A binder to this site on the SUKH-4 immunity protein, from an Actinomycetes toxin-antitoxin system, has to satisfy two kinds of chemistry at once: it must cover hydrophobic side chains on the target's helices while accommodating the charges and backbone groups around them. The starting design is a 73-residue minibinder with two helices. All structures here are computed, and designs are judged by their predicted interfaces, not by measured affinity.

Target sequence: MPTREQYLELWGEDNTVVPPLAEWRSSFSAPSSAWPEVDLLPLDMSVAFTAYLDGEYELFDQFEVRYEEEGDSQVFVILGKQPGTATNFFALDPDTGIVHLMDPEAVTLEQVNASYAVFMEFLYRFAQFVEADDGEETRPARAEVLEQELRVLDPTAFADREHYWPMLMMLLKGEL

Starting design: MRRSRDEDEASLEELLKKMARVPKAFDRLLQGQRRRAEKSDNPKARKIFRILFSSYEKQKEKIEEEIAEFEKQ

Predicted complex (target, then binder):
């Protein structure tokens, strides 16, 4: 696991925010393995999310999604959003620790990662991949290596090739 | 020898799936990234956009060439 200093060096000292991990550990039902040791979230990692929110939404607030099925609703914690959208949120499920990509208006829900800790690891590994980029000739092969590492870390992220991480990896591998 | 009708239908089906993925990839991964890079003094954000857009453009061009080749038979 990277140290706090390694995360700060890679993401940038001015490009981080501190989520309330201690509160999440103590108040959410999610297993302890859902929480990383390092309490940093990048503010601007354009691939996966931005912590800059539009409108009335606030970072780390709880947000209820109501399903059209009778009586069903679910609460999520807003981690950020997909850039270029107003309401396509990366959302933490407090009961399971699963991170989703969610549009509450369309009532769509897509699993991104099996836990918050793994979501952070994916962001870190992607940032390393970008930092070490050697250009387009080597990028597909380097992306294949990265994808294999990510599949080991979280195979559920790759259960549907149309989901966020698989589509990103297909793009980088030249396999769309 | 020409491919069979079943082989041509399978090849076209696969190509159409690739065509559908290109705009989906743009919408999910690239939409809004230029705006964020331009507003940020963070060179990492600009580098991320350049990498993703370069890969997108190369694959879009490749798929368009495959479509053109298929149409020639």
């Amino acid at each position: 696991m990277p140290t706090r200093e390694q995360y700060l060096e890679l993401w940038g000292e001015d490009n981080t925010v501190v989520p309330p991990l201690a509160e999440w550990r103590s108040s959410f039902s999610a297993p302890s393995s859902a929480w990383p040791e390092v309490d940093l979230l990048p503010l601007d990692m354009s691939v996966a999310f931005t912590a800059y929110l539009d409108g009335e939404y606030e970072l780390f607030d709880q947000f209820e999604v109501r399903y059209e099925e009778e009586g069903d609703s679910q609460v999520f914690v807003i981690l950020g959003k997909q850039p270029g959208t107003a309401t396509n949120f990366f959302a933490l499920d407090p009961d399971t620790g699963i991170v989703h990509l969610m549009d509450p208006e369309a009532v769509t829900l897509e699993q991104v990662n099996a836990s918050y800790a793994v979501f952070m690891e994916f962001l870190y590994r992607f940032a390393q991949f970008v930092e070490a980029d050697d250009g387009e000739e080597t990028r597909p092969a380097r992306a294949e290596v990265l994808e294999q590492e990510l599949r080991v870390l979280d195979p559920t992220a790759f259960a549907d090739r149309e989901h966020y991480w698989p589509m990103l990896m297909m793009l980088l591998k030249g396999e769309l | 020898m020409r491919r069979s009708r079943d082989e041509d239908e399978a090849s076209l089906e696969e190509l159409l799936k690739k065509m559908a993925r290109v705009p989906k990839a743009f919408d999910r991964l690239l939409q809004g990234q230029r705006r964020r890079a331009e507003k940020s003094d963070n060179p990492k954000a600009r580098k991320i956009f350049r990498i993703l857009f370069s890969s997108y453009e190369k694959q879009k061009e490749k798929i368009e060439e495959e479509i053109a080749e298929f149409e020639k038979q």

Each design adds mutations to the parent sequence, the best so far, and is compared with it. Mutations always refer to the binder.

The first design, D8Y+R36F, is a better predicted binder. On helix 1, R36 forms a salt bridge with target D44 and a hydrogen bond to T50, whereas F36 lies against target F49 and P83. Binder S40 now hydrogen-bonds to target D44. Position 8 has no stable contact in either form, so nonpolar packing at 36 is the likelier source of the gain. Both mutations enter the parent sequence.

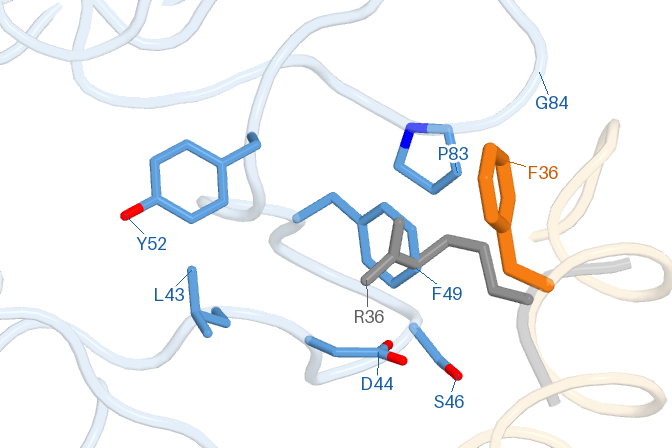
R36F is shown near target D44, F49 and P83, with the old side chain gray, the new one orange and target residues blue. Throughout, dashed lines are the polar contacts of just the one model drawn; some don't hold up in repeat predictions, and the text doesn't count them.

F36A+F49Y is predicted to bind worse. Alanine loses the ring's contact with target F49 and only grazes P83, while the binder's own position 49, previously free of the target, reaches its V47 as tyrosine. The result suggests that position 36 needs bulk, and the parent is retained.

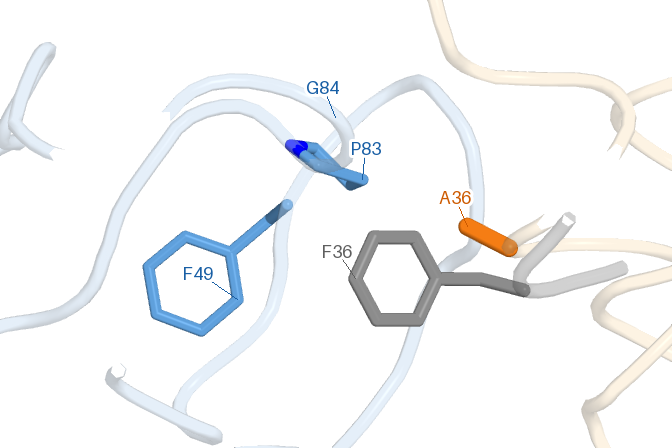
F36A is shown beside target F49, P83 and G84.

R28N+Q59E ranks far lower. R28, on helix 1, has a salt bridge to target E110 and a backbone hydrogen bond to Q82; the short, neutral asparagine has neither. On helix 2, Q59 hydrogen-bonds to the backbone of target L171, E175 and L176, but glutamate keeps only the last bond, plausibly because a carboxylate cannot donate to carbonyls. Either loss could be responsible.

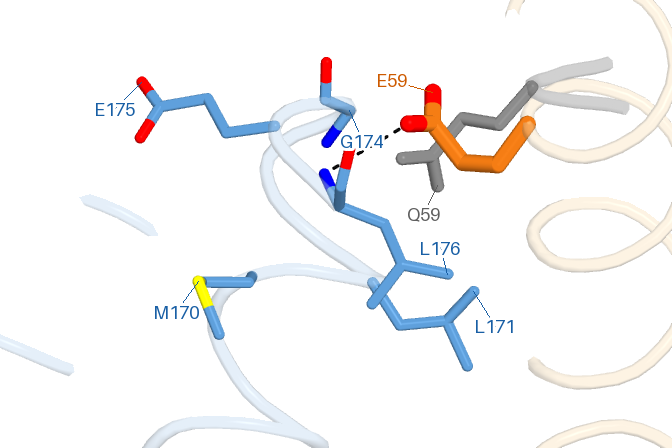
Q59E is shown with target L171, G174, E175 and L176.

With K18P+L52M, the binder is much less likely to bind, by the model, and cannot be placed reliably. In the parent, K18 only brushes target L176, while L52 rests on target L168, L171 and L172. Proline may disrupt helix 1, or flexible methionine may fit the leucines poorly, but there are no new contacts to decide between these explanations.

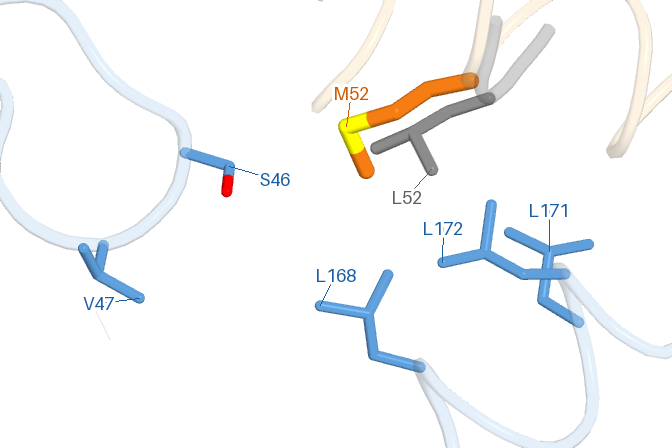
L52M is shown with target L168, L171 and L172.

R21F+Q59V is a poorer predicted binder. On helix 1, F21 removes a positive charge from beside target R161 and adds packing against M167 and L171, but gives up a hydrogen bond to the L176 backbone. V59 still touches target G174 and L176 while losing all three hydrogen bonds. Added nonpolar contact apparently does not repay these polar losses.

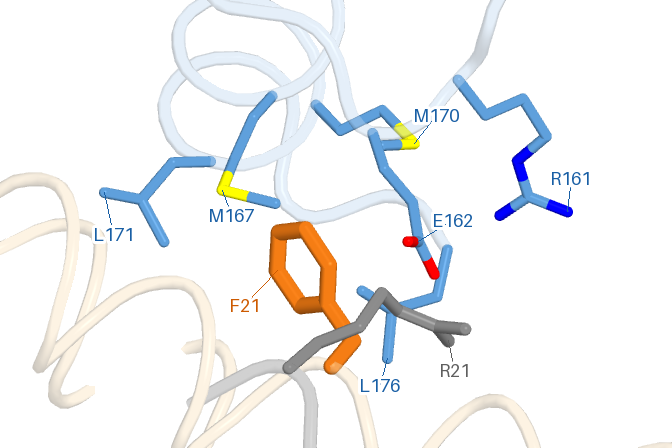
R21F is shown among target R161, M167, M170, L171 and L176.

F36W+N42L is computed to be favorable and becomes the parent sequence. Tryptophan keeps the contact with target F49, trades P83 for D44 and Y52, and makes a backbone hydrogen bond with Y52. In the binder's loop, L42 loses asparagine's hydrogen bond to target N15 and hardly touches it. The larger ring is thus the more plausible contributor, though it is not tested alone.

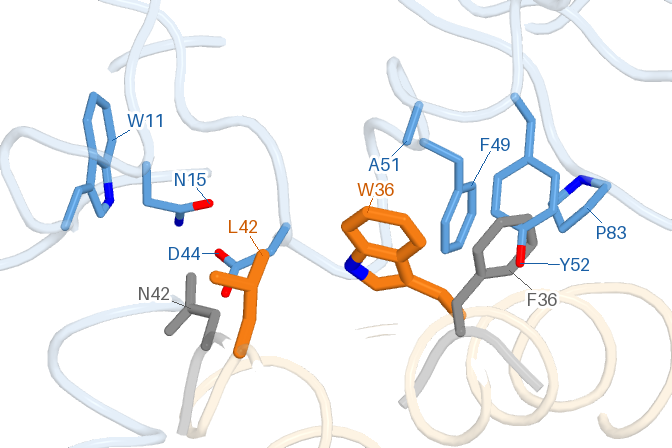
F36W and N42L are shown with target N15, D44, F49, Y52 and P83.

L52I+K58E is predicted to bind much worse. Isoleucine moves the contact at 52 from target L171 to L168, and its β-branch is less suited to a helix. Farther along helix 2, glutamate puts a negative charge near target E136, which lysine only skims. Altered packing and repulsion may both contribute.

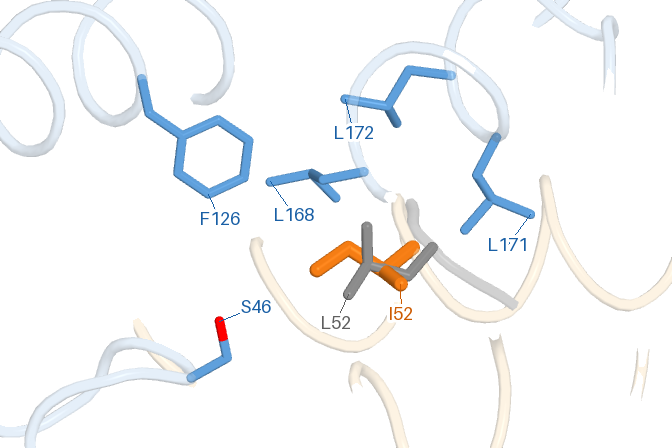
L52I is shown beside target L168, L171 and L172.

F49Y+Q59N ranks higher, and both mutations are carried forward. Binder Y49 has no lasting target contact here. N59, one methylene shorter than glutamine, preserves all three hydrogen bonds to the target backbone, and binder K62 gains one to the backbone of target G174. The shorter amide may seat this end of the helix more closely. Since F49Y now appears in an improved design, F36A also looks the likelier cause of the earlier decline.

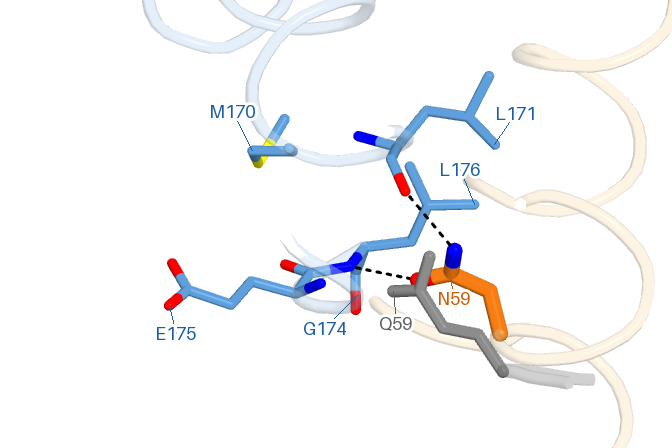
Q59N is shown with target L171, G174, E175 and L176.

Q33E+I51Y is a far poorer predicted binder. I51, on helix 2, fits against target V130, D133 and R139. Tyrosine leaves the first two for E136 and L172, hydrogen-bonding to the latter's backbone, and binder S54 loses its bond to target R139. Position 33 changes from no regular contact to a faint one with target G84. The ring at 51 may be too large for isoleucine's place.

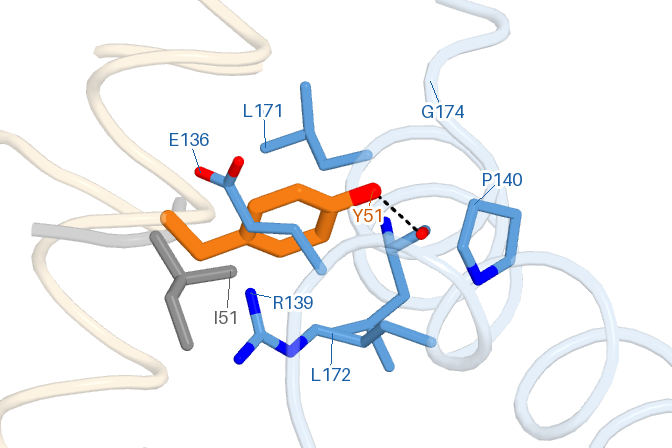
I51Y is shown with target E136, R139 and L172, the old binder overlaid on the new pose.

A10E+K18F is computed to be strongly unfavorable, and yields no dependable binding mode. In the parent, A10 has no persistent target contact and K18 lies at the very edge of target L176, so the contacts do not explain the result.

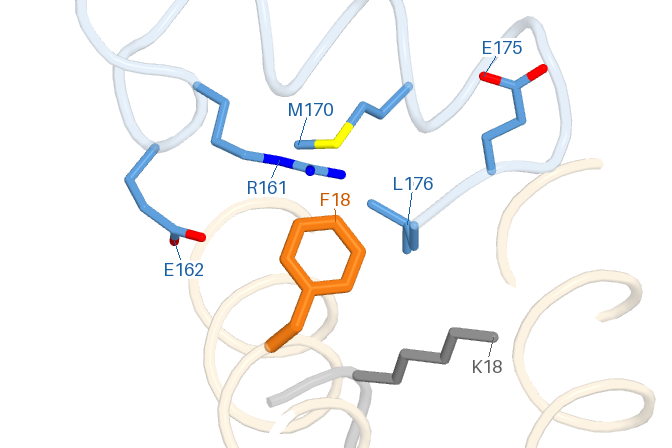
K18F is shown near target R161, E175 and L176, the variant overlaid on the earlier design's pose.

A25Q+I48V also ranks much lower. The small A25, on helix 1, nestles against target M167 and L176; glutamine instead reaches L171 and the E175 backbone. On helix 2, valine retains the contacts of I48 with target F126 and V130 but exchanges W11 for S46. One side chain may be too long and the other too short.

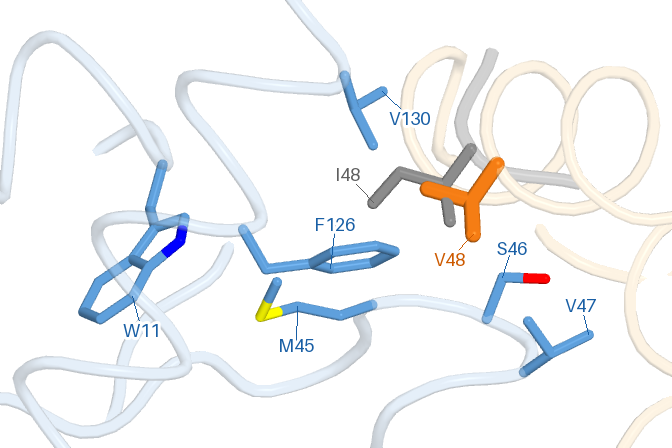
I48V is shown with target W11, S46, F126 and V130.

K18F+A45L is far less likely to bind, by the model. F18 packs against target L176, which lysine scarcely meets. On helix 2, L45 presses on target D44, where alanine makes no consistent contact. Crowding a carboxylate with a nonpolar group could be costly.

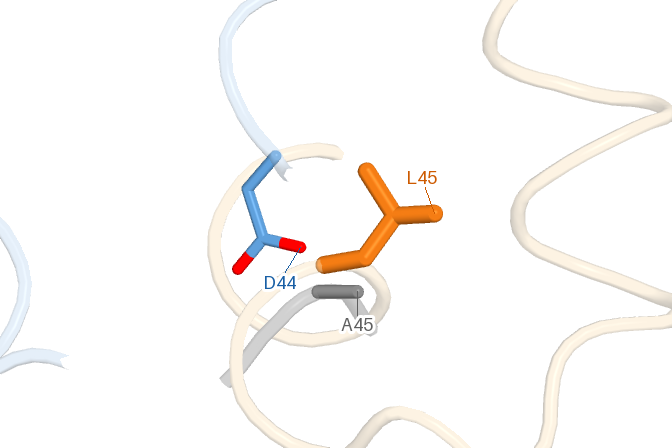
A45L, from K18F+A45L, is shown beside target D44.

For A10E+A45L, predicted binding is again much worse. Position 10 stays clear of the target and L45 only just reaches target D44, so the contacts offer little explanation. Every pairing of A10E, K18F and A45L is now unfavorable, which no single mutation among them can account for.

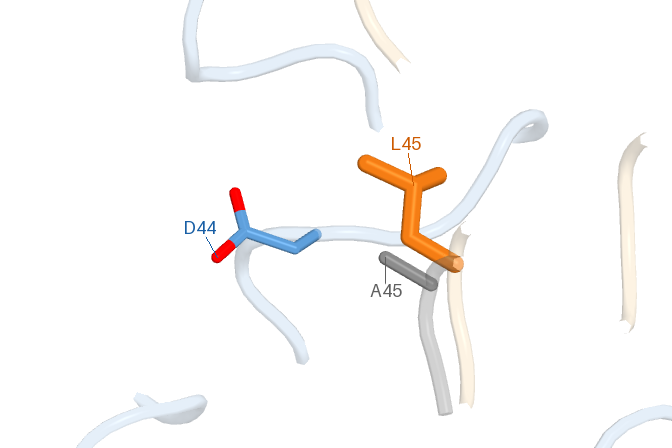
A45L, from A10E+A45L, is shown beside target D44.

L42D+K44H ranks lower. K44, on helix 2, hydrogen-bonds to the backbone of target L10, lies along W11 and forms a salt bridge with E131. Shorter and largely neutral, histidine contacts V130 and hydrogen-bonds to E131 but loses all three original interactions. D42 swaps packing on target N15 for a marginal contact with S46. Lysine's reach and charge seem the greater loss.

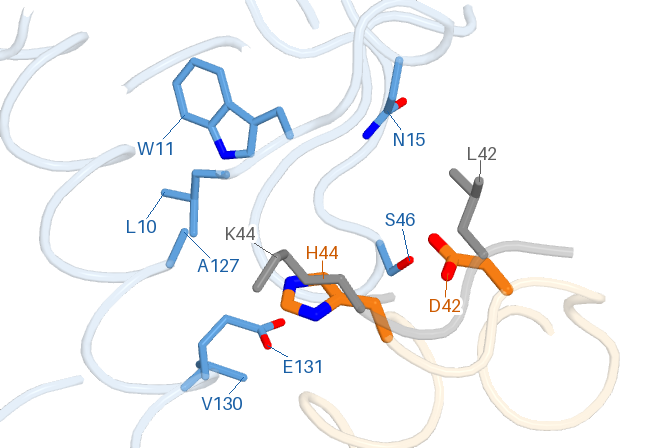
K44H and L42D are shown with target L10, W11, N15, V130 and E131.

M19K+L30V ranks about level with the parent sequence, which is kept. Position 19 remains without a stable target contact, and both leucine and valine at 30 barely reach target L171, consistent with a minor role for each.

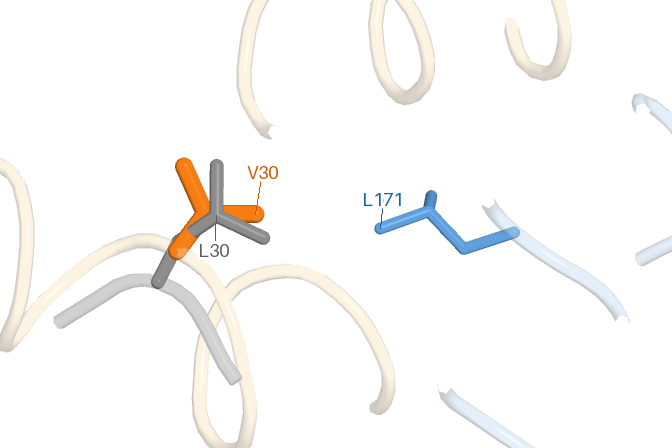
L30V is shown near target L171.

The best design overall is therefore the one produced by F49Y+Q59N. It differs from the start by D8Y+R36W+N42L+F49Y+Q59N, is predicted to bind far better, and has a confidently modelled interface.

Final design: MRRSRDEYEASLEELLKKMARVPKAFDRLLQGQRRWAEKSDLPKARKIYRILFSSYEKNKEKIEEEIAEFEKQ

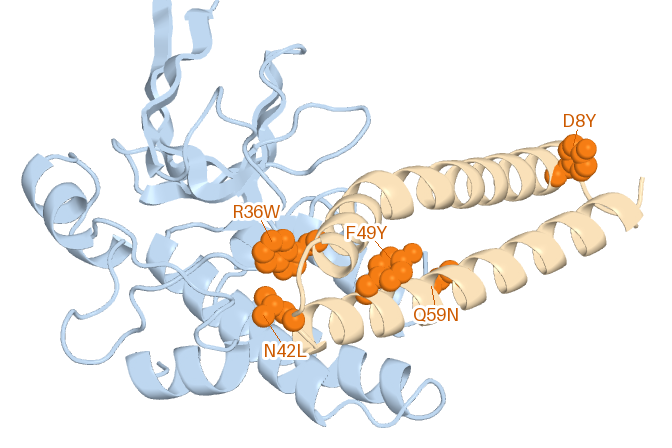
The final complex is shown with the target pale blue, the binder pale orange and side chains that differ from the start as orange spheres.

Because mutations come in pairs, preferences at individual positions remain inferences. The predictions favor a closely fitted nonpolar core: binder A25, L29 and L52 against the target's M167, L168 and L171 patch, and I48 and I51 around target V130. They favor a large aromatic at binder position 36, which in the final model rests on target A51. Around this core, they favor long cations at binder positions 28 and 44, facing target E110 and E131, and an amide at 59 to engage the target's C-terminal backbone. Changes to avoid, on this evidence, are resizing or reshaping the core side chains, removing those polar anchors, placing an acid beside target E136, and putting proline in helix 1. Binder positions 10, 18 and 45 are also best left as they are, despite their sparse contacts.